The target is the bacterial divalent-cation tolerance protein CutA: MLVVLCTCPPDQANRIAKVLVEQRVAACVNVTPSVQSIYRWQNELQKEEEALLLIKTSEAVWPALEKTLQQLHPYEVPEIIALPVARAATSYQRWVEENLCTD

The starting binder is a nanobody, numbered sequentially along its chain: QVQLVESGGGLVQAGGSLRLSCAASGSISSFSDIGWYRQAPGKQRELVAVIFRGGIALYADSVEGRSTISSDNAKNTVYLQLSSLKPEDTAVYYCNADRPRLFPGEEGIEYWGQGTQVTVSS

Predicted starting complex, target first:
Amino acid sequence: MLVVLCTCPPDQANRIAKVLVEQRVAACVNVTPSVQSIYRWQNELQKEEEALLLIKTSEAVWPALEKTLQQLHPYEVPEIIALPVARAATSYQRWVEENLCTD
Amino acid sequence: QVQLVESGGGLVQAGGSLRLSCAASGSISSFSDIGWYRQAPGKQRELVAVIFRGGIALYADSVEGRSTISSDNAKNTVYLQLSSLKPEDTAVYYCNADRPRLFPGEEGIEYWGQGTQVTVSS
Repeated sequence: MLVVLCTCPPDQANRIAKVLVEQRVAACVNVTPSVQSIYRWQNELQKEEEALLLIKTSEAVWPALEKTLQQLHPYEVPEIIALPVARAATSYQRWVEENLCTD
Repeated sequence: QVQLVESGGGLVQAGGSLRLSCAASGSISSFSDIGWYRQAPGKQRELVAVIFRGGIALYADSVEGRSTISSDNAKNTVYLQLSSLKPEDTAVYYCNADRPRLFPGEEGIEYWGQGTQVTVSS
């Protein structure tokens, strides 16, 4: 099981989350509506408000999830990073697997 | 620089169908998304349907199951097929498109059409 972190414009977070669940490339998406993103771009410090998506998926579905995110995301280089889940409650992990596309 | 021109609106009886067209003056494959919003009198503008890069579509709950959005990249045109029309679908329908951004701080560029009226009689 993976938790995937993805940032996006706040006004697009809900529609991205909806598509990921509808496409069954994610079992669940939590939307954190406001984070501050601080980064360097072209040697200038940037500070932007974004939303953070916490996406629950599997190793097997990851390639389809990444492809779908690239198609949905308004950025050319979106932040998409996967973290392995060390442990999950057995019933939750089963639920996640049942709600992902196996086809 | 890009122009979006809607067509295909009109008067239709409840239960009927319409196909709306949005013709772009430039390549629609360059947008991050292109789609349709609508605004009924006295209400806020709402999303109807949007198509993303790669052809993935998203529909508002109010039209899911009775609408289809599609694109023809060769004609630079996006279509919205509406079926089983209801009086509450009466609105001005607007085409909207966004360009992709390189990074979070880049200003978004979006385009709107002038709108096409859809009127559904009971």

The site spans a helical patch of CutA around R15 and L72, a loop from H73 to E79, and strands carrying Y39, W41 and E50. The nanobody's CDR2 lies on the helices, while CDR3 follows the loop and reaches the strands. All structures and binding effects here are computed, and none has been tested experimentally. Each mutant is made from the best nanobody so far, called the parent, and compared with it.

Changing L to Q at position 58 is predicted to diminish binding. Leucine rests against CutA's R15, K18 and V19. The more polar glutamine loses K18, and the binder also gives up the D33 salt bridge and a backbone hydrogen bond from Y59.

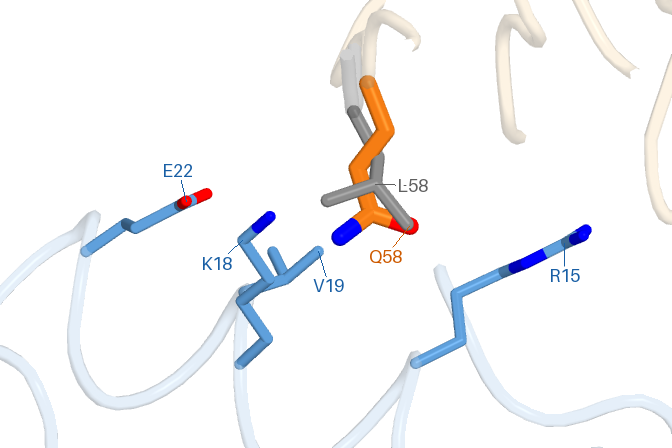
L to Q at position 58 beside CutA's R15, K18 and V19, with the old side chain gray, the new one orange and target residues blue. The close-ups each come from a single predicted structure, whose polar contacts are dashed; only those that persist from model to model count as bonds in the text.

With R to F at position 101 and P to L at position 104, predicted affinity is far lower. In the parent, R101 forms backbone hydrogen bonds with CutA's P74 and E76, and P104 sits among the target's Y39, E48, E50 and Y75. The mutant cannot be placed reliably, so the cause is unclear.

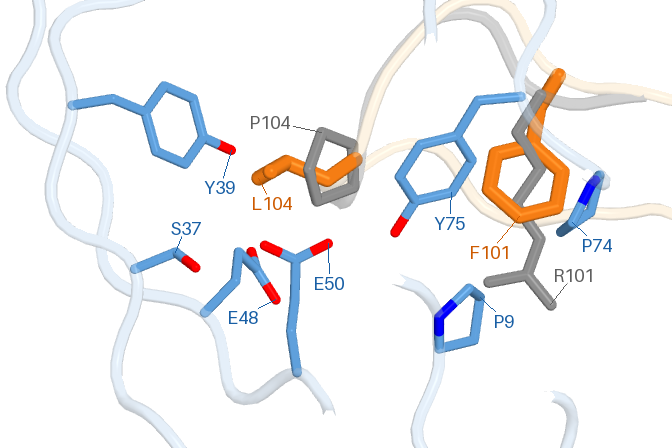
R to F at position 101 and P to L at position 104, near CutA's Y39, E50 and Y75.

Combining F to I at position 52 with I to Y at position 56 is expected to reduce affinity sharply. Both original side chains touch CutA's L72. Reshaping them together may spoil a close fit, though there is no dependable model of the complex to inspect.

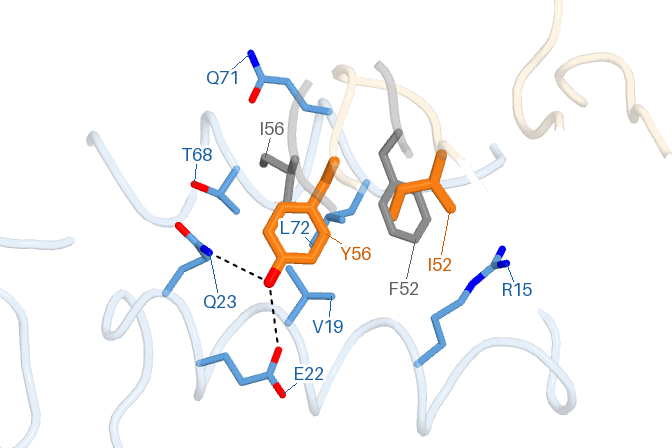
F to I at position 52 and I to Y at position 56, near CutA's R15, Q71 and L72.

Together, D to N at position 33 and P to L at position 100 are predicted to boost binding. Position 33 loses its salt bridge to CutA's R15, but leucine covers the target's P74, Y75 and E76, where proline reached only E76. The binder's S32 also settles against P74. Broader loop packing plausibly outweighs the lost charge pair, and this mutant becomes the parent.

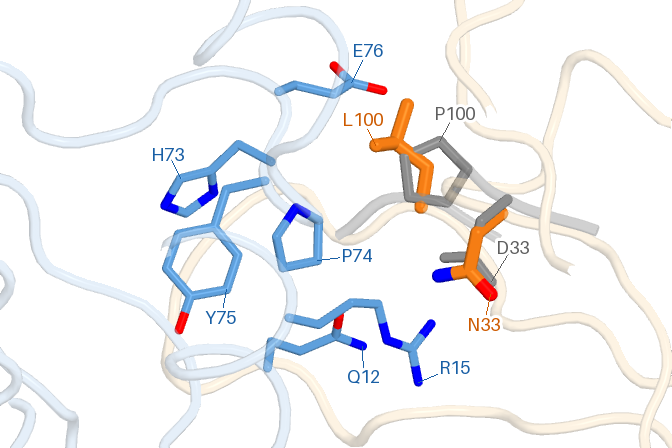
D to N at position 33 and P to L at position 100, near CutA's R15, P74, Y75 and E76.

Substituting F to H at position 103 leaves predicted affinity about the same. Phenylalanine lies against CutA's Y39 and W41, while histidine hydrogen bonds to both and stays packed against W41. Polar bonds may offset lost packing. The parent keeps phenylalanine.

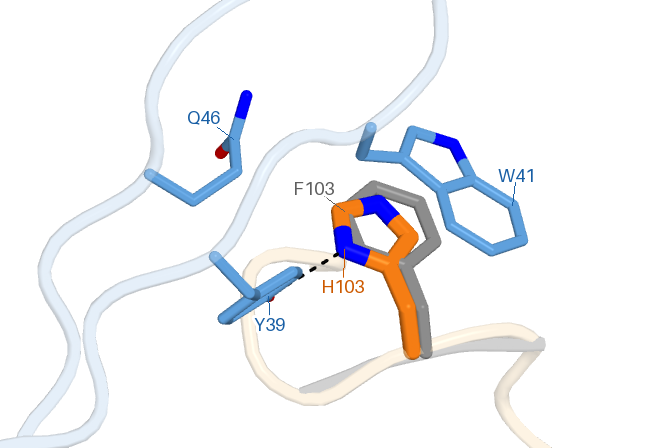
F to H at position 103, beside CutA's Y39 and W41.

For N to L at position 33, predicted affinity is lower. Either residue only grazes CutA's Q12 and R15, polar neighbors with little to offer leucine. Elsewhere, packing against the target's V19 and E48 is lost.

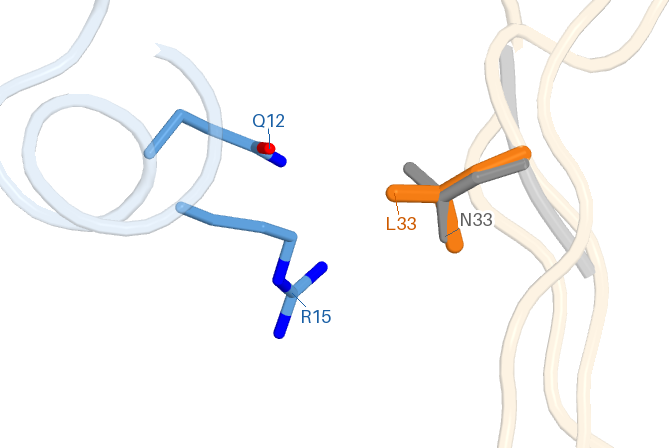
N to L at position 33, beside CutA's Q12 and R15.

The substitution S to Y at position 32 is expected to reduce affinity. Tyrosine touches CutA's P74 just as serine does, so its bulk wins no new partner, while CDR2 loses contact with the target's T68 and packing against K18.

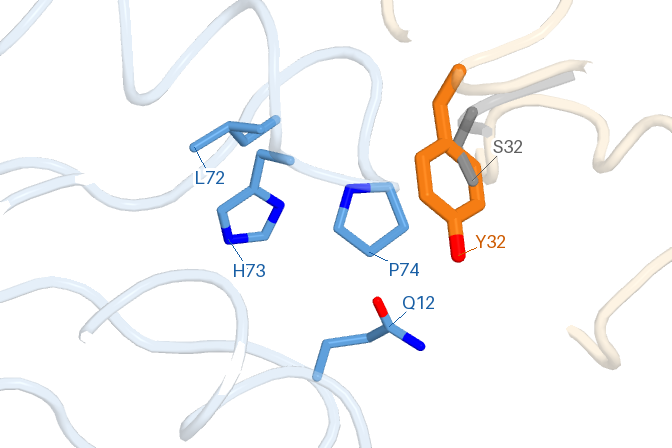
S to Y at position 32, near CutA's H73 and P74.

Pairing L to P at position 102 with F to H at position 103 makes little difference to predicted binding. Position 102 trades CutA's E76 for W41, and histidine again hydrogen bonds to the target's Y39 and W41. The exchange appears even, and neither substitution is kept.

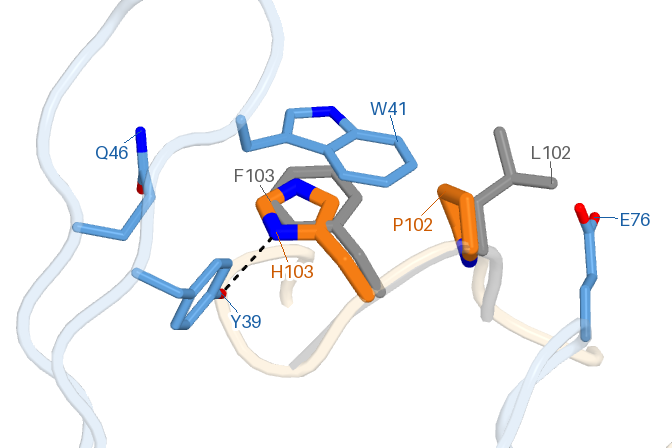
L to P at position 102 and F to H at position 103, near CutA's Y39, W41 and E76.

On its own, R to F at position 101 is predicted to diminish binding. The backbone bonds to CutA's loop survive, but the binder's L100 leaves the target's Y75 and its F103 leaves Y39. The rigid ring may displace its neighbors.

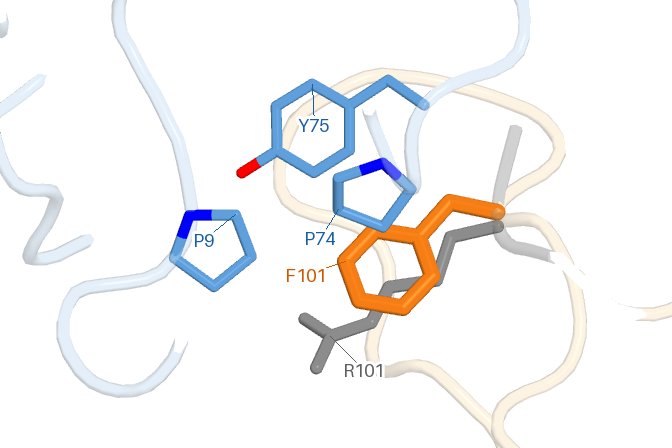
R to F at position 101, beside CutA's P9, P74 and Y75.

A mutant with V to W at position 50 and P to W at position 104 has far lower predicted affinity. Valine only brushes CutA's R15, while proline nestles against the strands. No convincing complex emerges, perhaps because one or both tryptophans lack room.

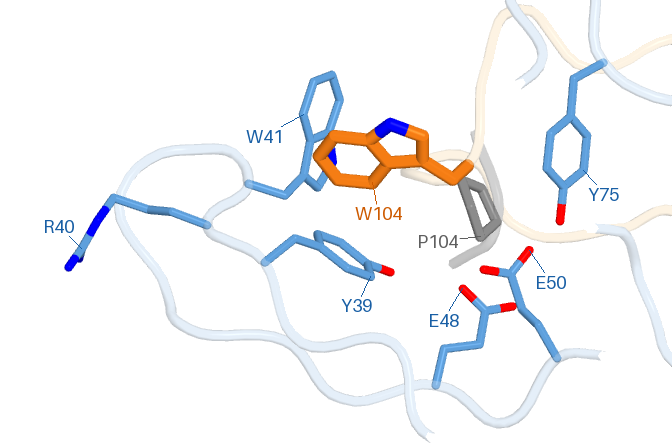
P to W at position 104, near CutA's Y39, E48, E50 and Y75.

Changing F to I at position 52 alongside G to Q at position 105 is expected to reduce affinity greatly. The parent uses F52 to cover CutA's R15 and L72, and the G105 backbone to bond with the target's Y39. The mutant's placement is uncertain, and either substitution could be responsible.

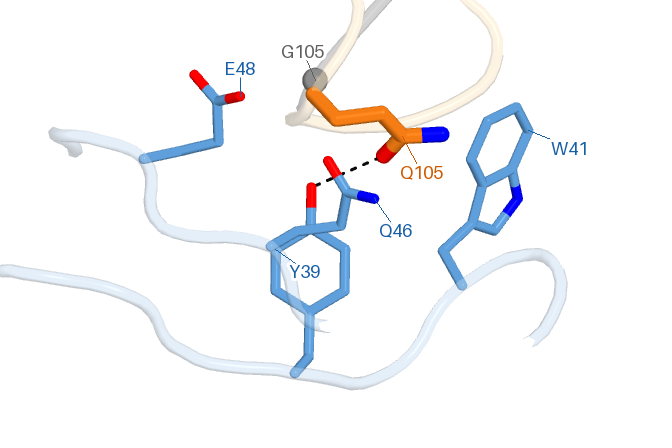
G to Q at position 105, near CutA's Y39 and W41.

With just F to Q at position 52, predicted affinity is far lower. This single substitution is enough to leave the binder without a reliable placement, suggesting that the ring against CutA's R15 and L72 is an anchor.

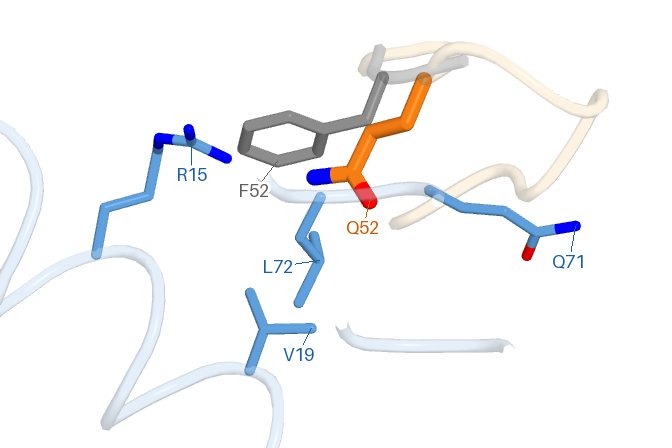
F to Q at position 52, beside CutA's R15 and L72.

Introducing S to R at position 30 and N to D at position 33 leaves expected affinity essentially unchanged. Neither residue at position 30 makes lasting contact, while aspartate restores the salt bridge to CutA's R15. That bridge seems to add little, and the parent stays.

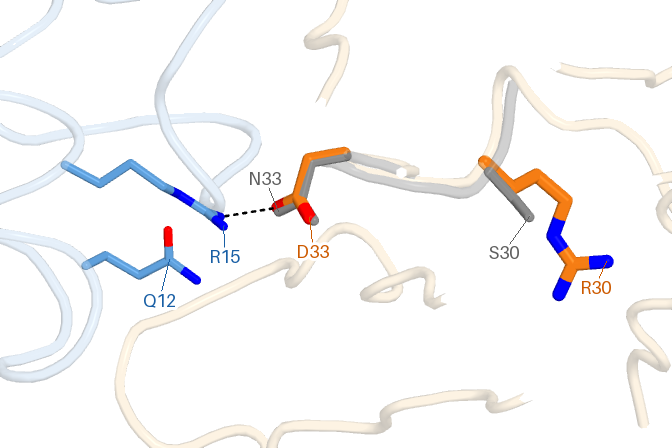
S to R at position 30 and N to D at position 33, with CutA's Q12 and R15.

The combination of S to T at position 32 and F to L at position 103 is predicted to diminish binding. Threonine retains contact with CutA's P74, but leucine holds only W41 of the two target rings that phenylalanine spans. Packing against the target's T68 and E48 also disappears, so the cost may be shared.

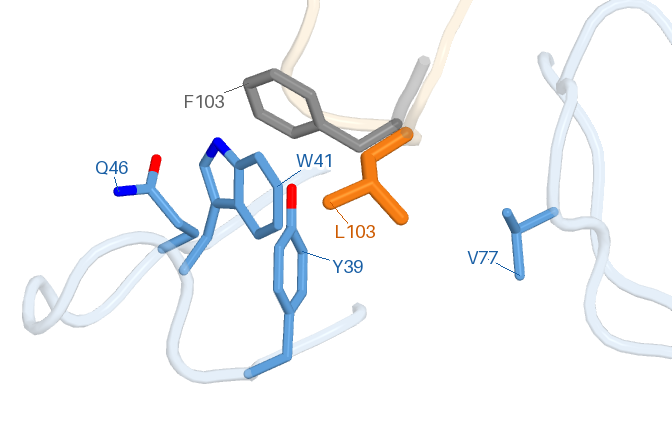
F to L at position 103, beside CutA's Y39 and W41.

Changing R to I at position 101 and P to R at position 104 is expected to enhance affinity. Isoleucine preserves the backbone bonds to the loop. Where proline only packed, arginine forms salt bridges with CutA's E50 and E79 and a hydrogen bond with T7, while still lying against Y39 and Y75. The binder's L102 also gains backbone bonds to the target's E76 and V77. Matching the acidic patch is a likely explanation, although neither substitution is tested alone. Both pass into the parent.

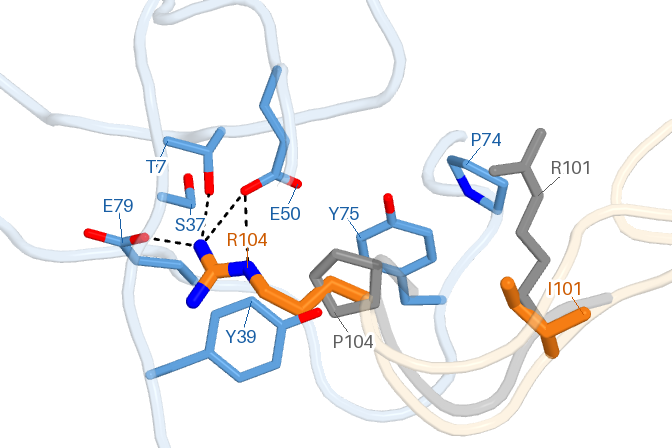
R to I at position 101 and P to R at position 104, near CutA's T7, E50, Y75 and E79.

Predicted affinity is lower with F to H at position 52 and D to Q at position 98. Histidine still meets CutA's R15 and L72, but is less hydrophobic. The parent's D98 now has a salt bridge to R15, which glutamine exchanges for a hydrogen bond to the target's Q12. Either change could matter.

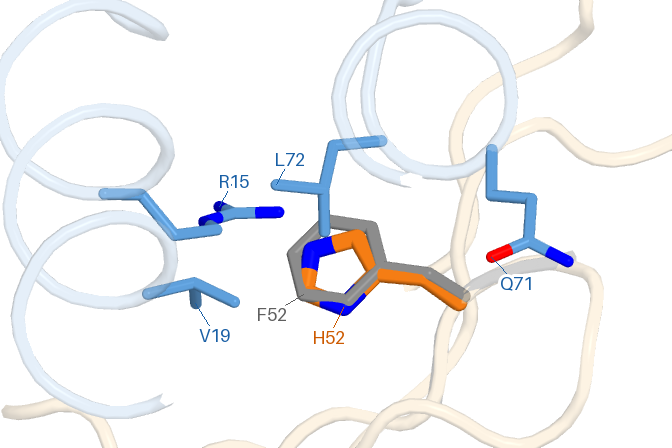
F to H at position 52, beside CutA's R15 and L72.

In this parent, F to H at position 103 is predicted to diminish binding. Phenylalanine now touches CutA's Y39, W41 and V77, whereas histidine keeps only W41. Despite new hydrogen bonds elsewhere, the binder's D61 also loses its salt bridge to the target's K18. A once neutral substitution can become costly when its neighbors change.

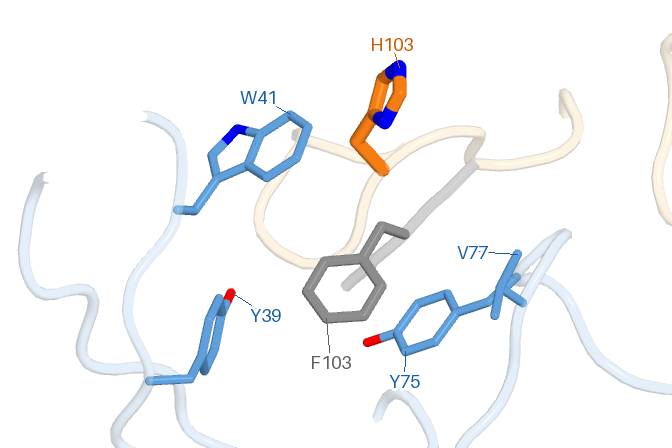
F to H at position 103, among CutA's Y39, W41 and V77.

Switching D to R at position 98 is expected to enhance affinity. Aspartate pairs with CutA's R15, while the longer arginine pairs with the target's D11 and lies against P9 and Q12. The binder's N33 moves its hydrogen bond from R15 to Q12. A salt bridge with added packing seems to outweigh the binder's E110 coming close to the similarly charged D11, and the substitution is kept.

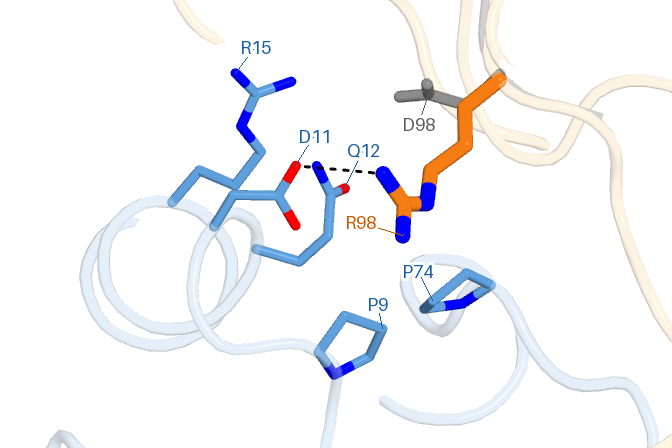
D to R at position 98, near CutA's P9, D11, Q12 and R15.

That mutant is the best design overall, carrying N33, R98, L100, I101 and R104, with predicted affinity far higher than at the start: QVQLVESGGGLVQAGGSLRLSCAASGSISSFSNIGWYRQAPGKQRELVAVIFRGGIALYADSVEGRSTISSDNAKNTVYLQLSSLKPEDTAVYYCNARRLILFRGEEGIEYWGQGTQVTVSS

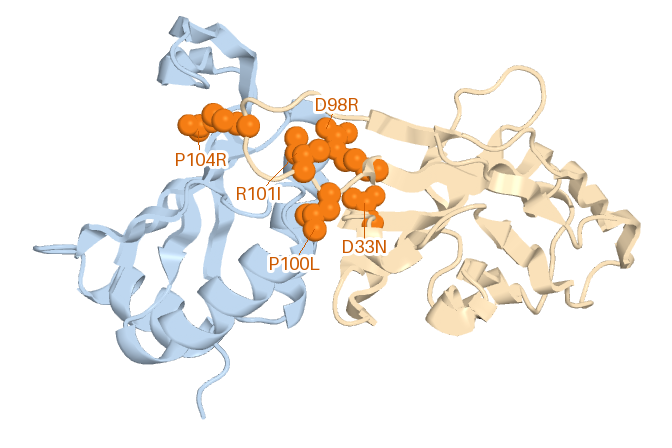
The final complex, with CutA pale blue, the nanobody pale orange and side chains that differ from the start as orange spheres.

Against CutA's helices, the predictions favor hydrophobic packing from the binder's F52 and L58. Along the target's loop, they favor leucine at position 100 and backbone pairing through positions 101 and 102. Phenylalanine is the most dependable choice at 103, spanning CutA's Y39 and W41. Long, positive side chains suit both ends of this stretch, with R98 reaching the target's D11 and R104 reaching E50 and E79.

The same predictions argue against glutamine at binder positions 52 and 58, leucine at 33, aromatic bulk at 32 or 101, and tryptophans at 50 and 104 together. Charge pairs appear most useful when the side chain also packs against CutA on the way to its partner.